Designing a minibinder for a Paenibacillus SLH domain-containing protein

The target was an SLH domain-containing protein from Paenibacillus, possibly represented here by just one of its domains. The site was a largely helical surface, with nonpolar side chains bordered by charged residues and loops.

Target sequence: MNGYADGSFKPNATITRAEMVTMISRVMNLSVLSTGARASYSDVSSGHWAADAIEQASSAKLIQGISASSFAPDRKAARAEAVTLILRALESDSKIKAMIEGL

The starting binder had 75 residues and three helices: DKQEIMNFIAVLQIILEYADPKDDPREDVKKLIKKLERIRNKLYKKFKGVDYSKSIEFGKKAFDEFKADFEKAQQ

In silico complex, binder last:
């Protein structure tokens, strides 16, 4: 078996912080969690392909920049960051949170 | 819908699998990953009739589509 599923699944391929936040924003509606405050990072212009997702996730306090002015969108997403973001997102959805707590 | 919720969890788990494992030996990271696994396992037990291999396939397909979109956007 040449492992077509294994070939299409590449565990050593690493997503960036911009990709991680954008993927989560596509499966969750982060705009309802936003406080309206804008996160402004000098390394994320308004035309950046992930700018909206980064602003929404930062405004919802699901993820932070590496400093007050830098997000590092092309940096590899650490697993610690990913799991923290995921857990925060799950707690933000009241239906999922209630199901988790009712276990 | 139970299947939709488990599909959603599978996407999140796959995003985690593609994150950089550099910090996995840290004890605080291990605890957080275990917490997510416990949530998933409890949902598996509660949601009878969910086809979890179908959820994994959905998550892999969604991830591949996201990556293709991102590669296009970075050109």
């Amino acid at each position: 078996m040449n492992g077509y599923a294994d070939g299409s699944f590449k565990p050593n391929a690493t997503i960036t912080r911009a990709e991680m936040v954008t993927m989560i924003s596509r499966v969750m509606n982060l705009s309802v969690l936003s406080t309206g405050a804008r996160a402004s990072y000098s390394d994320v212009s308004s035309g950046h392909w992930a700018a909206d997702a980064i602003e929404q996730a930062s405004s919802a306090k699901l993820i932070q920049g590496i400093s007050a002015s830098s997000f590092a969108p092309d940096r590899k997403a650490a697993r610690a960051e990913a799991v923290t973001l995921i857990l925060r997102a799950l707690e933000s959805d009241s239906k999922i949170k209630a199901m988790i707590e009712g276990l | 819908d139970k299947q939709e919720i488990m599909n959603f969890i599978a996407v999140l788990q796959i995003i985690l699998e593609y994150a950089d494992p550099k910090d996995d030996p840290r004890e605080d990271v291990k605890k957080l990953i275990k917490k997510l696994e416990r949530i998933r396992n409890k949902l598996y037990k509660k949601f009878k009739g969910v086809d979890y291999s179908k959820s994994i396939e959905f998550g892999k397909k969604a991830f591949d589509e996201f990556k293709a979109d991102f590669e296009k956007a970075q050109q």

All structures and binding effects described here came from computational prediction, and none from laboratory measurement. Each design was built on, and compared with, the best one so far, called the reference. Swaps always refer to binder residues.

Design 1. Asp20Leu changed the loop after binder helix 1, where the aspartate formed backbone hydrogen bonds with target Ala77 and Arg79. The predicted affinity trailed that of the reference, and the swap was dropped. Leucine lay against target Ile15, Ala77 and Arg79, but the backbone bonds were gone. Aspartate may have held the loop in a shape suited to that pairing, which nonpolar contact did not replace.

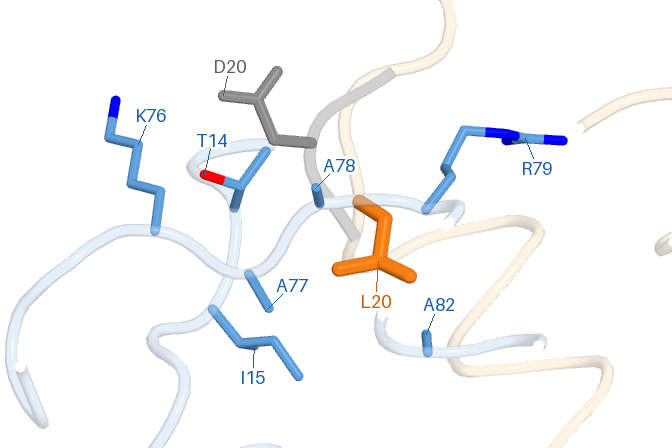
Asp20Leu near target Ile15, Ala77 and Arg79, with the old side chain gray, the new one orange and target residues blue. Here and below, any dashes link polar atoms that lie close in one sampled model; only those that persist from model to model count as bonds in the text.

Design 2. Leu36Phe was examined in helix 2, where leucine rested on target Val83, Ile86 and Leu87. The predicted call was enhanced binding, and this became the reference. Phenylalanine met target Ile86 and Leu90, and binder Ile39 also reached Leu90. The larger ring probably filled this hydrophobic patch more fully.

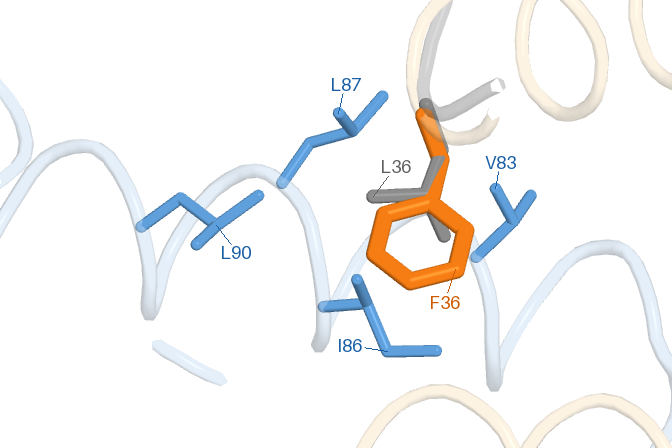
Leu36Phe with target Val83, Ile86, Leu87 and Leu90.

Design 3. Tyr18Asn replaced a residue at the end of helix 1 that touched target Ile15 and hydrogen-bonded to it, backbone to backbone. Modelling suggested essentially unchanged binding, so the reference stood. Asparagine kept the bond and touched target Ala13. A backbone bond needs no aromatic ring, which may explain the tolerance.

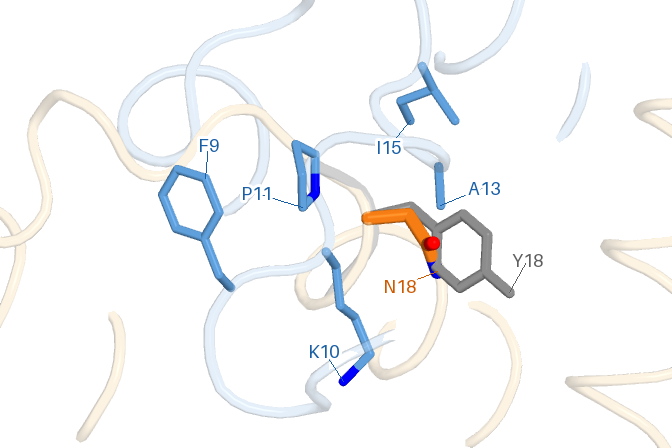
Tyr18Asn beside target Ala13 and Ile15.

Design 4. Phe66Gln altered helix 3, where the ring lay on target Met23 and Arg26. The binder was expected to bind about as readily as before, and the swap was not kept. Glutamine contacted target Thr22 and Met23 and hydrogen-bonded to the backbone of Glu19 and Met23. These polar contacts perhaps offset the loss of the ring.

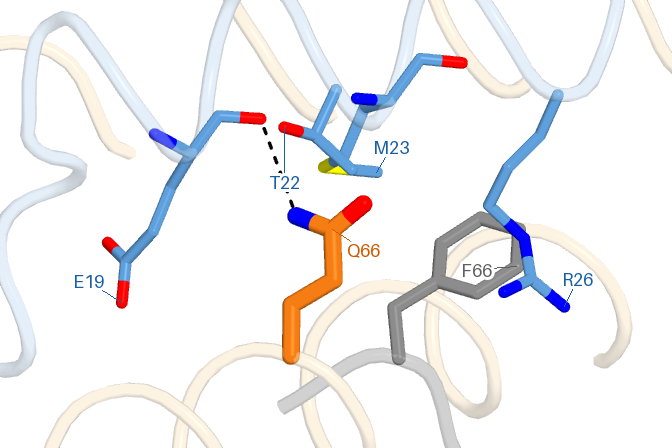
Phe66Gln with target Glu19, Thr22, Met23 and Arg26.

Design 5. Phe8Lys, Phe66Gln and Phe70Leu were combined. Phe8, in helix 1, had touched target Val27, Met28, Ala89 and Ile96; in helix 3, Phe66 had touched Met23 and Arg26, and Phe70 had touched Glu19 and Trp49. The predicted affinity far exceeded that of the reference, and all three were carried forward. Lys8 retained only target Val27, while binder Leu12 gained Ile24, Val27 and Met28. Gln66 stayed on target Met23, and Leu70 spanned Glu19, Thr22, Met23 and Trp49. Removing bulky rings may have let the helices seat better. Phe66Gln alone had been neutral, but the individual contributions here were unresolved.

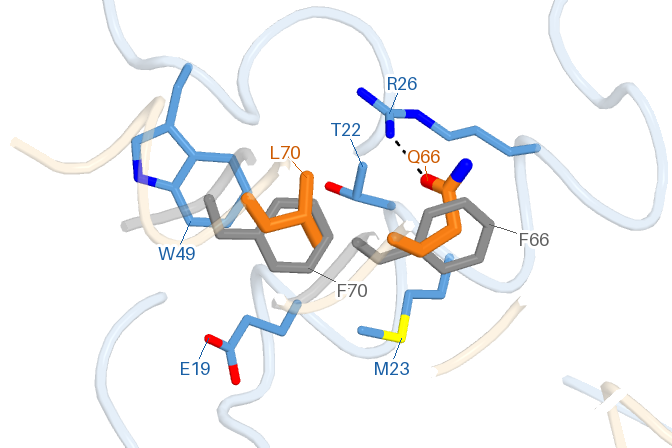
Phe70Leu and Phe66Gln with target Glu19, Thr22, Met23, Arg26 and Trp49.

Design 6. Tyr18Asn was tried on the new reference, where tyrosine still touched target Ile15 and paired with its backbone. The prediction was no appreciable effect on binding, and the reference was retained. Asparagine preserved only the backbone bond, again suggesting that the ring contributed little.

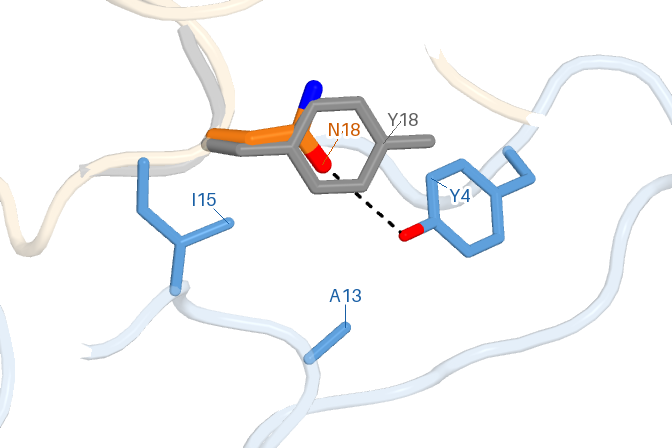
Tyr18Asn near target Tyr4, Ala13 and Ile15.

Design 7. Glu17Asp, Tyr18Asn, Lys42Arg and Phe47Tyr came together. In helix 1, Glu17 had made a backbone hydrogen bond to target Arg79, and Tyr18 had engaged Ile15. Lys42 in helix 2 had touched target Leu103, and Phe47 in the following loop had touched Met99. Modelling suggested better binding, and all four entered the reference. Asp17 formed a salt bridge with target Arg79, and Arg42 added a hydrogen bond to the backbone of Leu103. Asn18 kept its backbone bond, and Tyr47 stayed on target Met99. The new polar links were plausible contributors, though neither was tested alone.

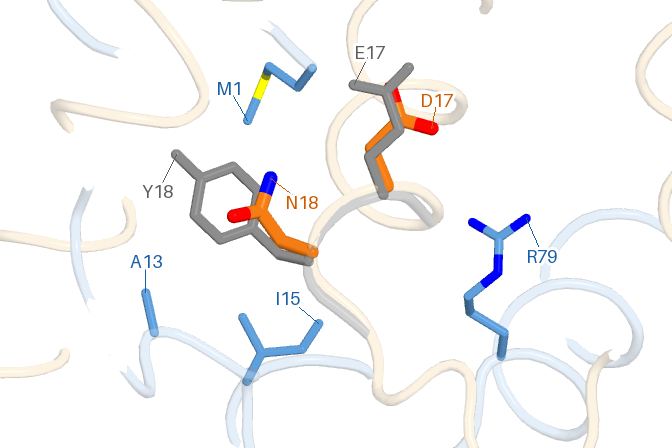
Tyr18Asn and Glu17Asp with target Ala13, Ile15 and Arg79.

Design 8. Ile33Gln in helix 2 accompanied Phe63Ile and Gln74Asn in helix 3. Ile33 had contacted target Val83, Phe63 had covered Ile15 and Met23, and Gln74 had hydrogen-bonded to Glu19 while touching Trp49. The binder was expected to bind far less readily, and the set was discarded. Gln33 touched target Arg79 and Val83, Ile63 kept only Met23, and Asn74 had no stable contact. Shorter side chains may have loosened helix 3, although the polar residue against Val83 could also have cost something.

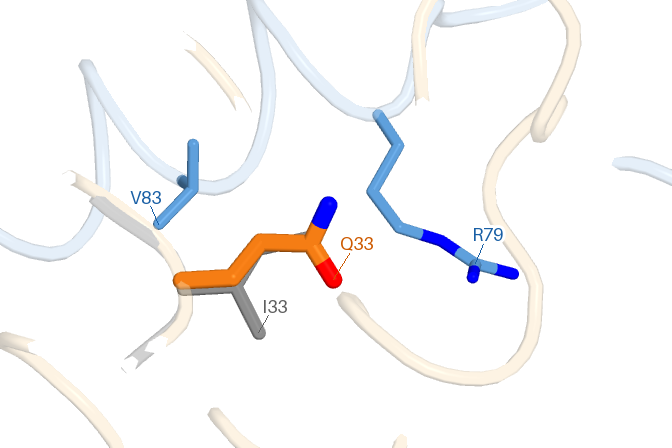
Ile33Gln beside target Arg79 and Val83.

Design 9. Val11Ile and Ile15Glu in helix 1 joined Lys22Leu in the loop and Ile39Leu in helix 2. Val11 had touched target Val27, binder Ile15 had rested on Met23 and Ile24, Lys22 had grazed Ala78, and Ile39 had met Ile100. The predicted affinity fell below that of the reference, which stayed. Ile11 and Leu39 kept the old contacts, Leu22 made no lasting one, and Glu15 lost target Ile24. A carboxylate on a nonpolar surface was the likeliest cost, but it was not isolated.

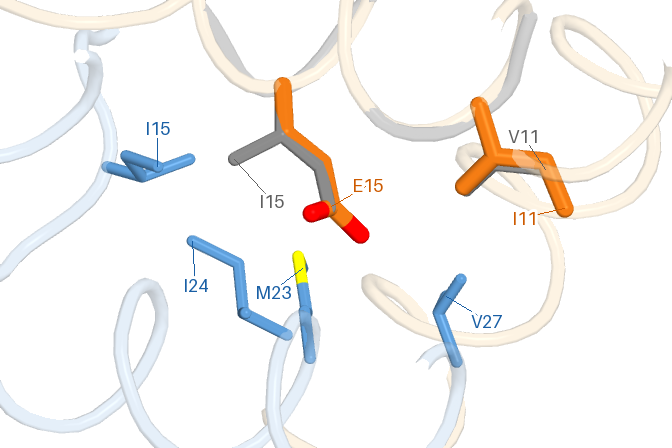
Ile15Glu and Val11Ile with target Met23, Ile24 and Val27.

Design 10. Lys8Ala, Leu32Glu, Lys35Tyr and Gln66Leu spanned all three helices. Lys8 had contacted target Val27, Leu32 had lain on Val83 and Leu87, Lys35 on Leu87, and Gln66 on Met23 and Arg26. The predicted call was greatly reduced binding, so none was kept. Ala8, Glu32 and Tyr35 retained the same partners, and Leu66 touched target Glu19, Thr22, Met23 and Trp49. Binder Leu12 lost target Val27 and Met28. Glu32 put a charge against hydrophobic residues, which is generally unfavorable and may have contributed.

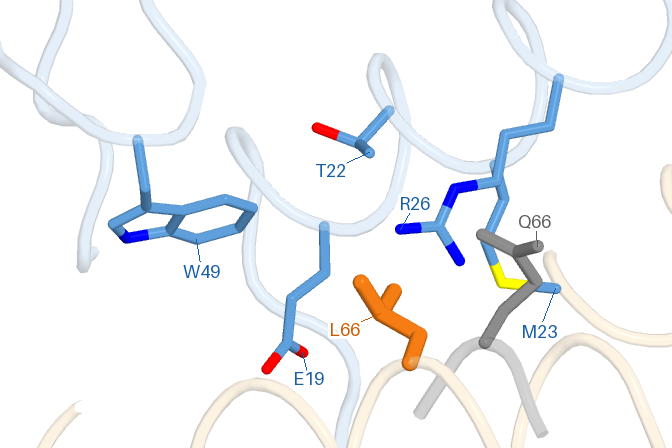
Gln66Leu with target Glu19, Thr22, Met23, Arg26 and Trp49.

Design 11. Leu12Ser in helix 1 was combined with Asp23Asn in the loop and Phe63Val in helix 3. Leu12 had sat among target Ile24, Val27, Met28, Ile86 and Leu90, Asp23 had brushed Ala78, and Phe63 had covered Ile15 and Met23. Modelling suggested much poorer binding, and the reference held. Ser12 retained only target Ile86, Val63 kept only Met23, and Asn23 remained peripheral. The binder shifted on the target, and Asp17 lost its salt bridge. Shrinking two hydrophobic anchors probably left the interface underfilled.

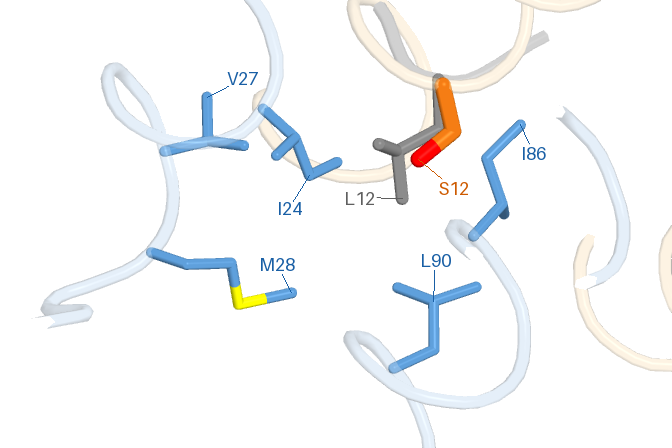
Leu12Ser amid target Ile24, Val27, Met28, Ile86 and Leu90.

Design 12. Gln74Trp changed the end of helix 3, where glutamine hydrogen-bonded to target Glu19 and touched Trp49. The binder was expected to bind much less readily, and the swap was rejected. Tryptophan still touched target Trp49 but lost the Glu19 bond, and binder Asp69 lost its salt bridge with target Arg26. This single swap suggested that the polar link helped position the helix, and that a bulky ring was no substitute.

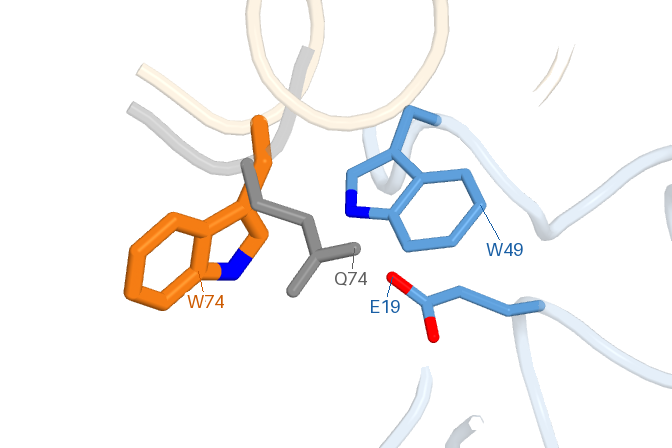
Gln74Trp with target Glu19 and Trp49.

Design 13. Lys8Tyr, Arg42Ala, Ala73Met and Gln74Leu were made together. Lys8 had touched target Val27, Arg42 had bonded to the Leu103 backbone, Ala73 and Gln74 had flanked Trp49, and Gln74 had bonded to Glu19. The predicted affinity lagged far behind that of the reference, and all were dropped. Tyr8 added target Met28, Ile96 and a hydrogen bond to the Ala89 backbone, while binder Leu12 lost Ile24 and Val27. Met73 stayed on target Trp49, Ala42 lost its hydrogen bond, and Leu74 disengaged. Crowding by the ring and the missing polar links were both possible causes.

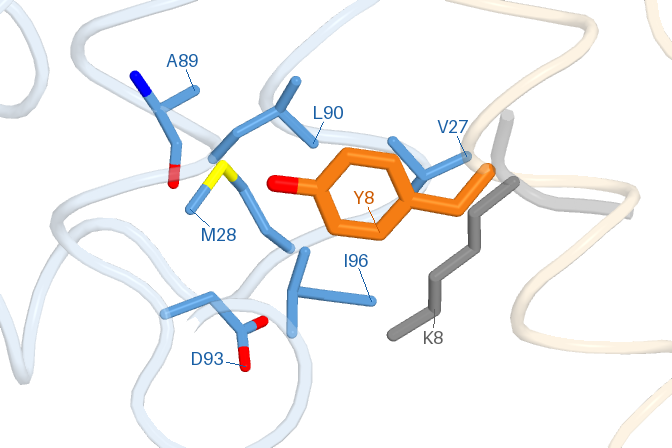
Lys8Tyr near target Val27, Met28, Ala89 and Ile96.

Design 14. Lys8Glu, Gln66Asn and Lys67Leu were examined next. Lys8 had touched target Val27, and Gln66 had touched Met23 and Arg26. Lys67, in helix 3, had lain along target Ile15, Glu19 and Met23, forming a salt bridge with Glu19. The predicted call was sharply reduced binding, leaving the reference in place. Glu8 stayed on target Val27 but sat near Asp93, Asn66 touched Thr22 and bonded to Arg26, and Leu67 made no persistent contact. Repulsion between like charges and the lost salt bridge may both have mattered.

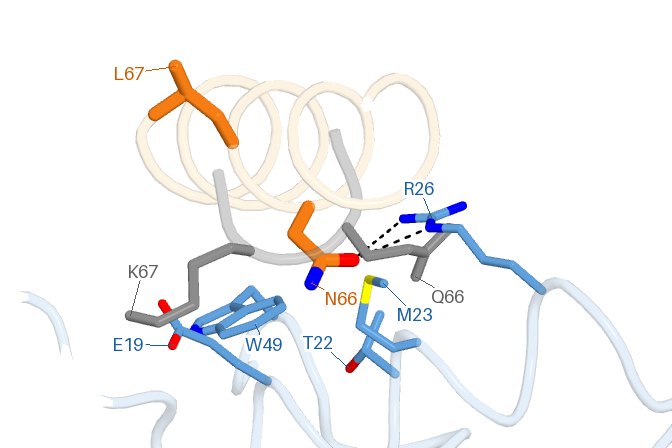
Gln66Asn and Lys67Leu near target Glu19, Thr22, Met23 and Arg26, with the old binder superimposed on the new pose.

Design 15. Pro21Arg changed a loop residue that rested on target Arg79. Modelling suggested roughly unchanged binding, and the swap was not adopted. Arginine kept that contact while bringing a like charge close to Arg79. The contacts did not explain why this was tolerated.

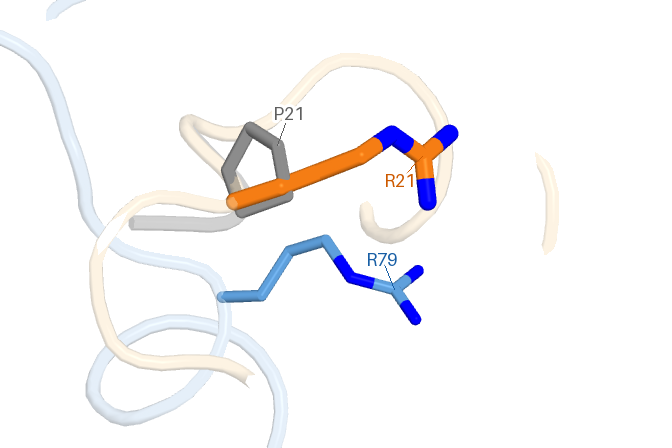
Pro21Arg beside target Arg79.

Design 16. Ile39Val and Leu43Tyr in helix 2 came with Lys67His. Ile39 had touched target Ile100, Leu43 had touched Met99 and Leu103, and Lys67 had contacted Ile15 and Met23 and formed a salt bridge with Glu19. The binder was expected to bind far less readily, so the reference remained. Val39 kept target Ile100, and Tyr43 touched Ile96, Met99 and Ile100, bonding to the Ile96 backbone. His67 made only a hydrogen bond to target Glu19. Losing lysine's reach and charge may have hurt, as may tyrosine's bulk, since binder Ile5 lost target Lys95 and Ile96.

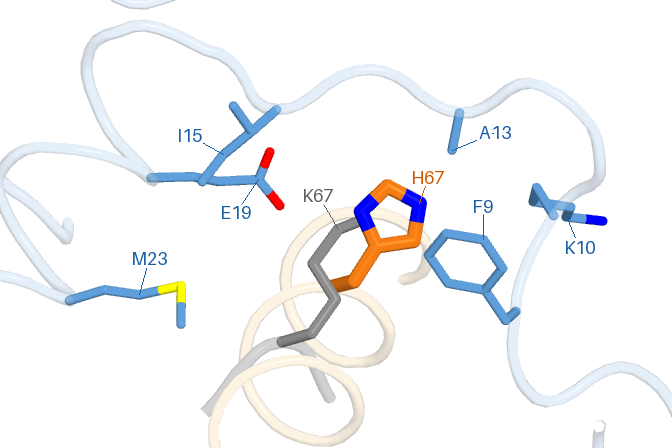
Lys67His with target Ile15, Glu19 and Met23.

Design 7 was the best overall, with predicted binding far better than at the start and a confidently modelled interface. It carried Phe8Lys, Glu17Asp, Tyr18Asn, Leu36Phe, Lys42Arg, Phe47Tyr, Phe66Gln and Phe70Leu.

Final sequence: DKQEIMNKIAVLQIILDNADPKDDPREDVKKLIKKFERIRNRLYKKYKGVDYSKSIEFGKKAFDEQKADLEKAQQ

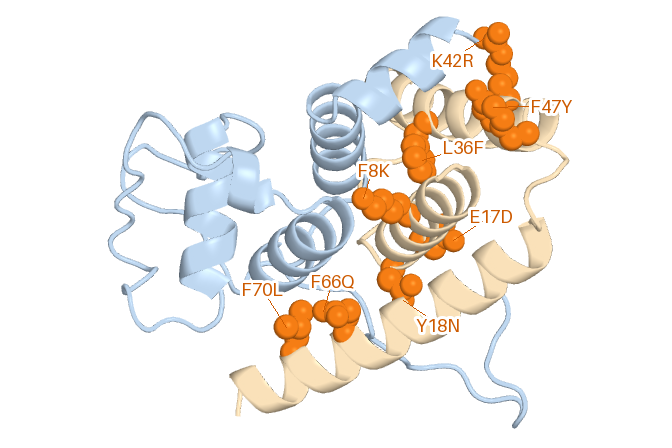
The final complex, with the target pale blue, the binder pale orange and side chains that differ from the start as orange spheres.

The predictions favored a well-fitted hydrophobic center: binder Leu12 among target Ile24, Val27, Met28, Ile86 and Leu90, and binder Phe36 against Ile86, Leu87 and Leu90. Nonpolar side chains at binder positions 15, 32 and 63 extended it. Larger was not always better, since the biggest predicted gain came when rings at 8, 66 and 70 gave way together to lysine, glutamine and leucine.

Around that center, the predictions favored binder Asp20 pairing with the backbone of target Ala77 and Arg79, Asp17 facing target Arg79, Arg42 reaching target Leu103, and Lys67 and Gln74 engaging target Glu19. Binder positions 18 and 21 tolerated the swaps tried. The predictions argued against shrinking the anchors at 12 and 63, placing acids at 8, 15 or 32, and giving up the polar links at 20, 67 and 74. Single swaps supported the choices of Asp20, Phe36 and Gln74, while the other preferences were inferred from combined changes.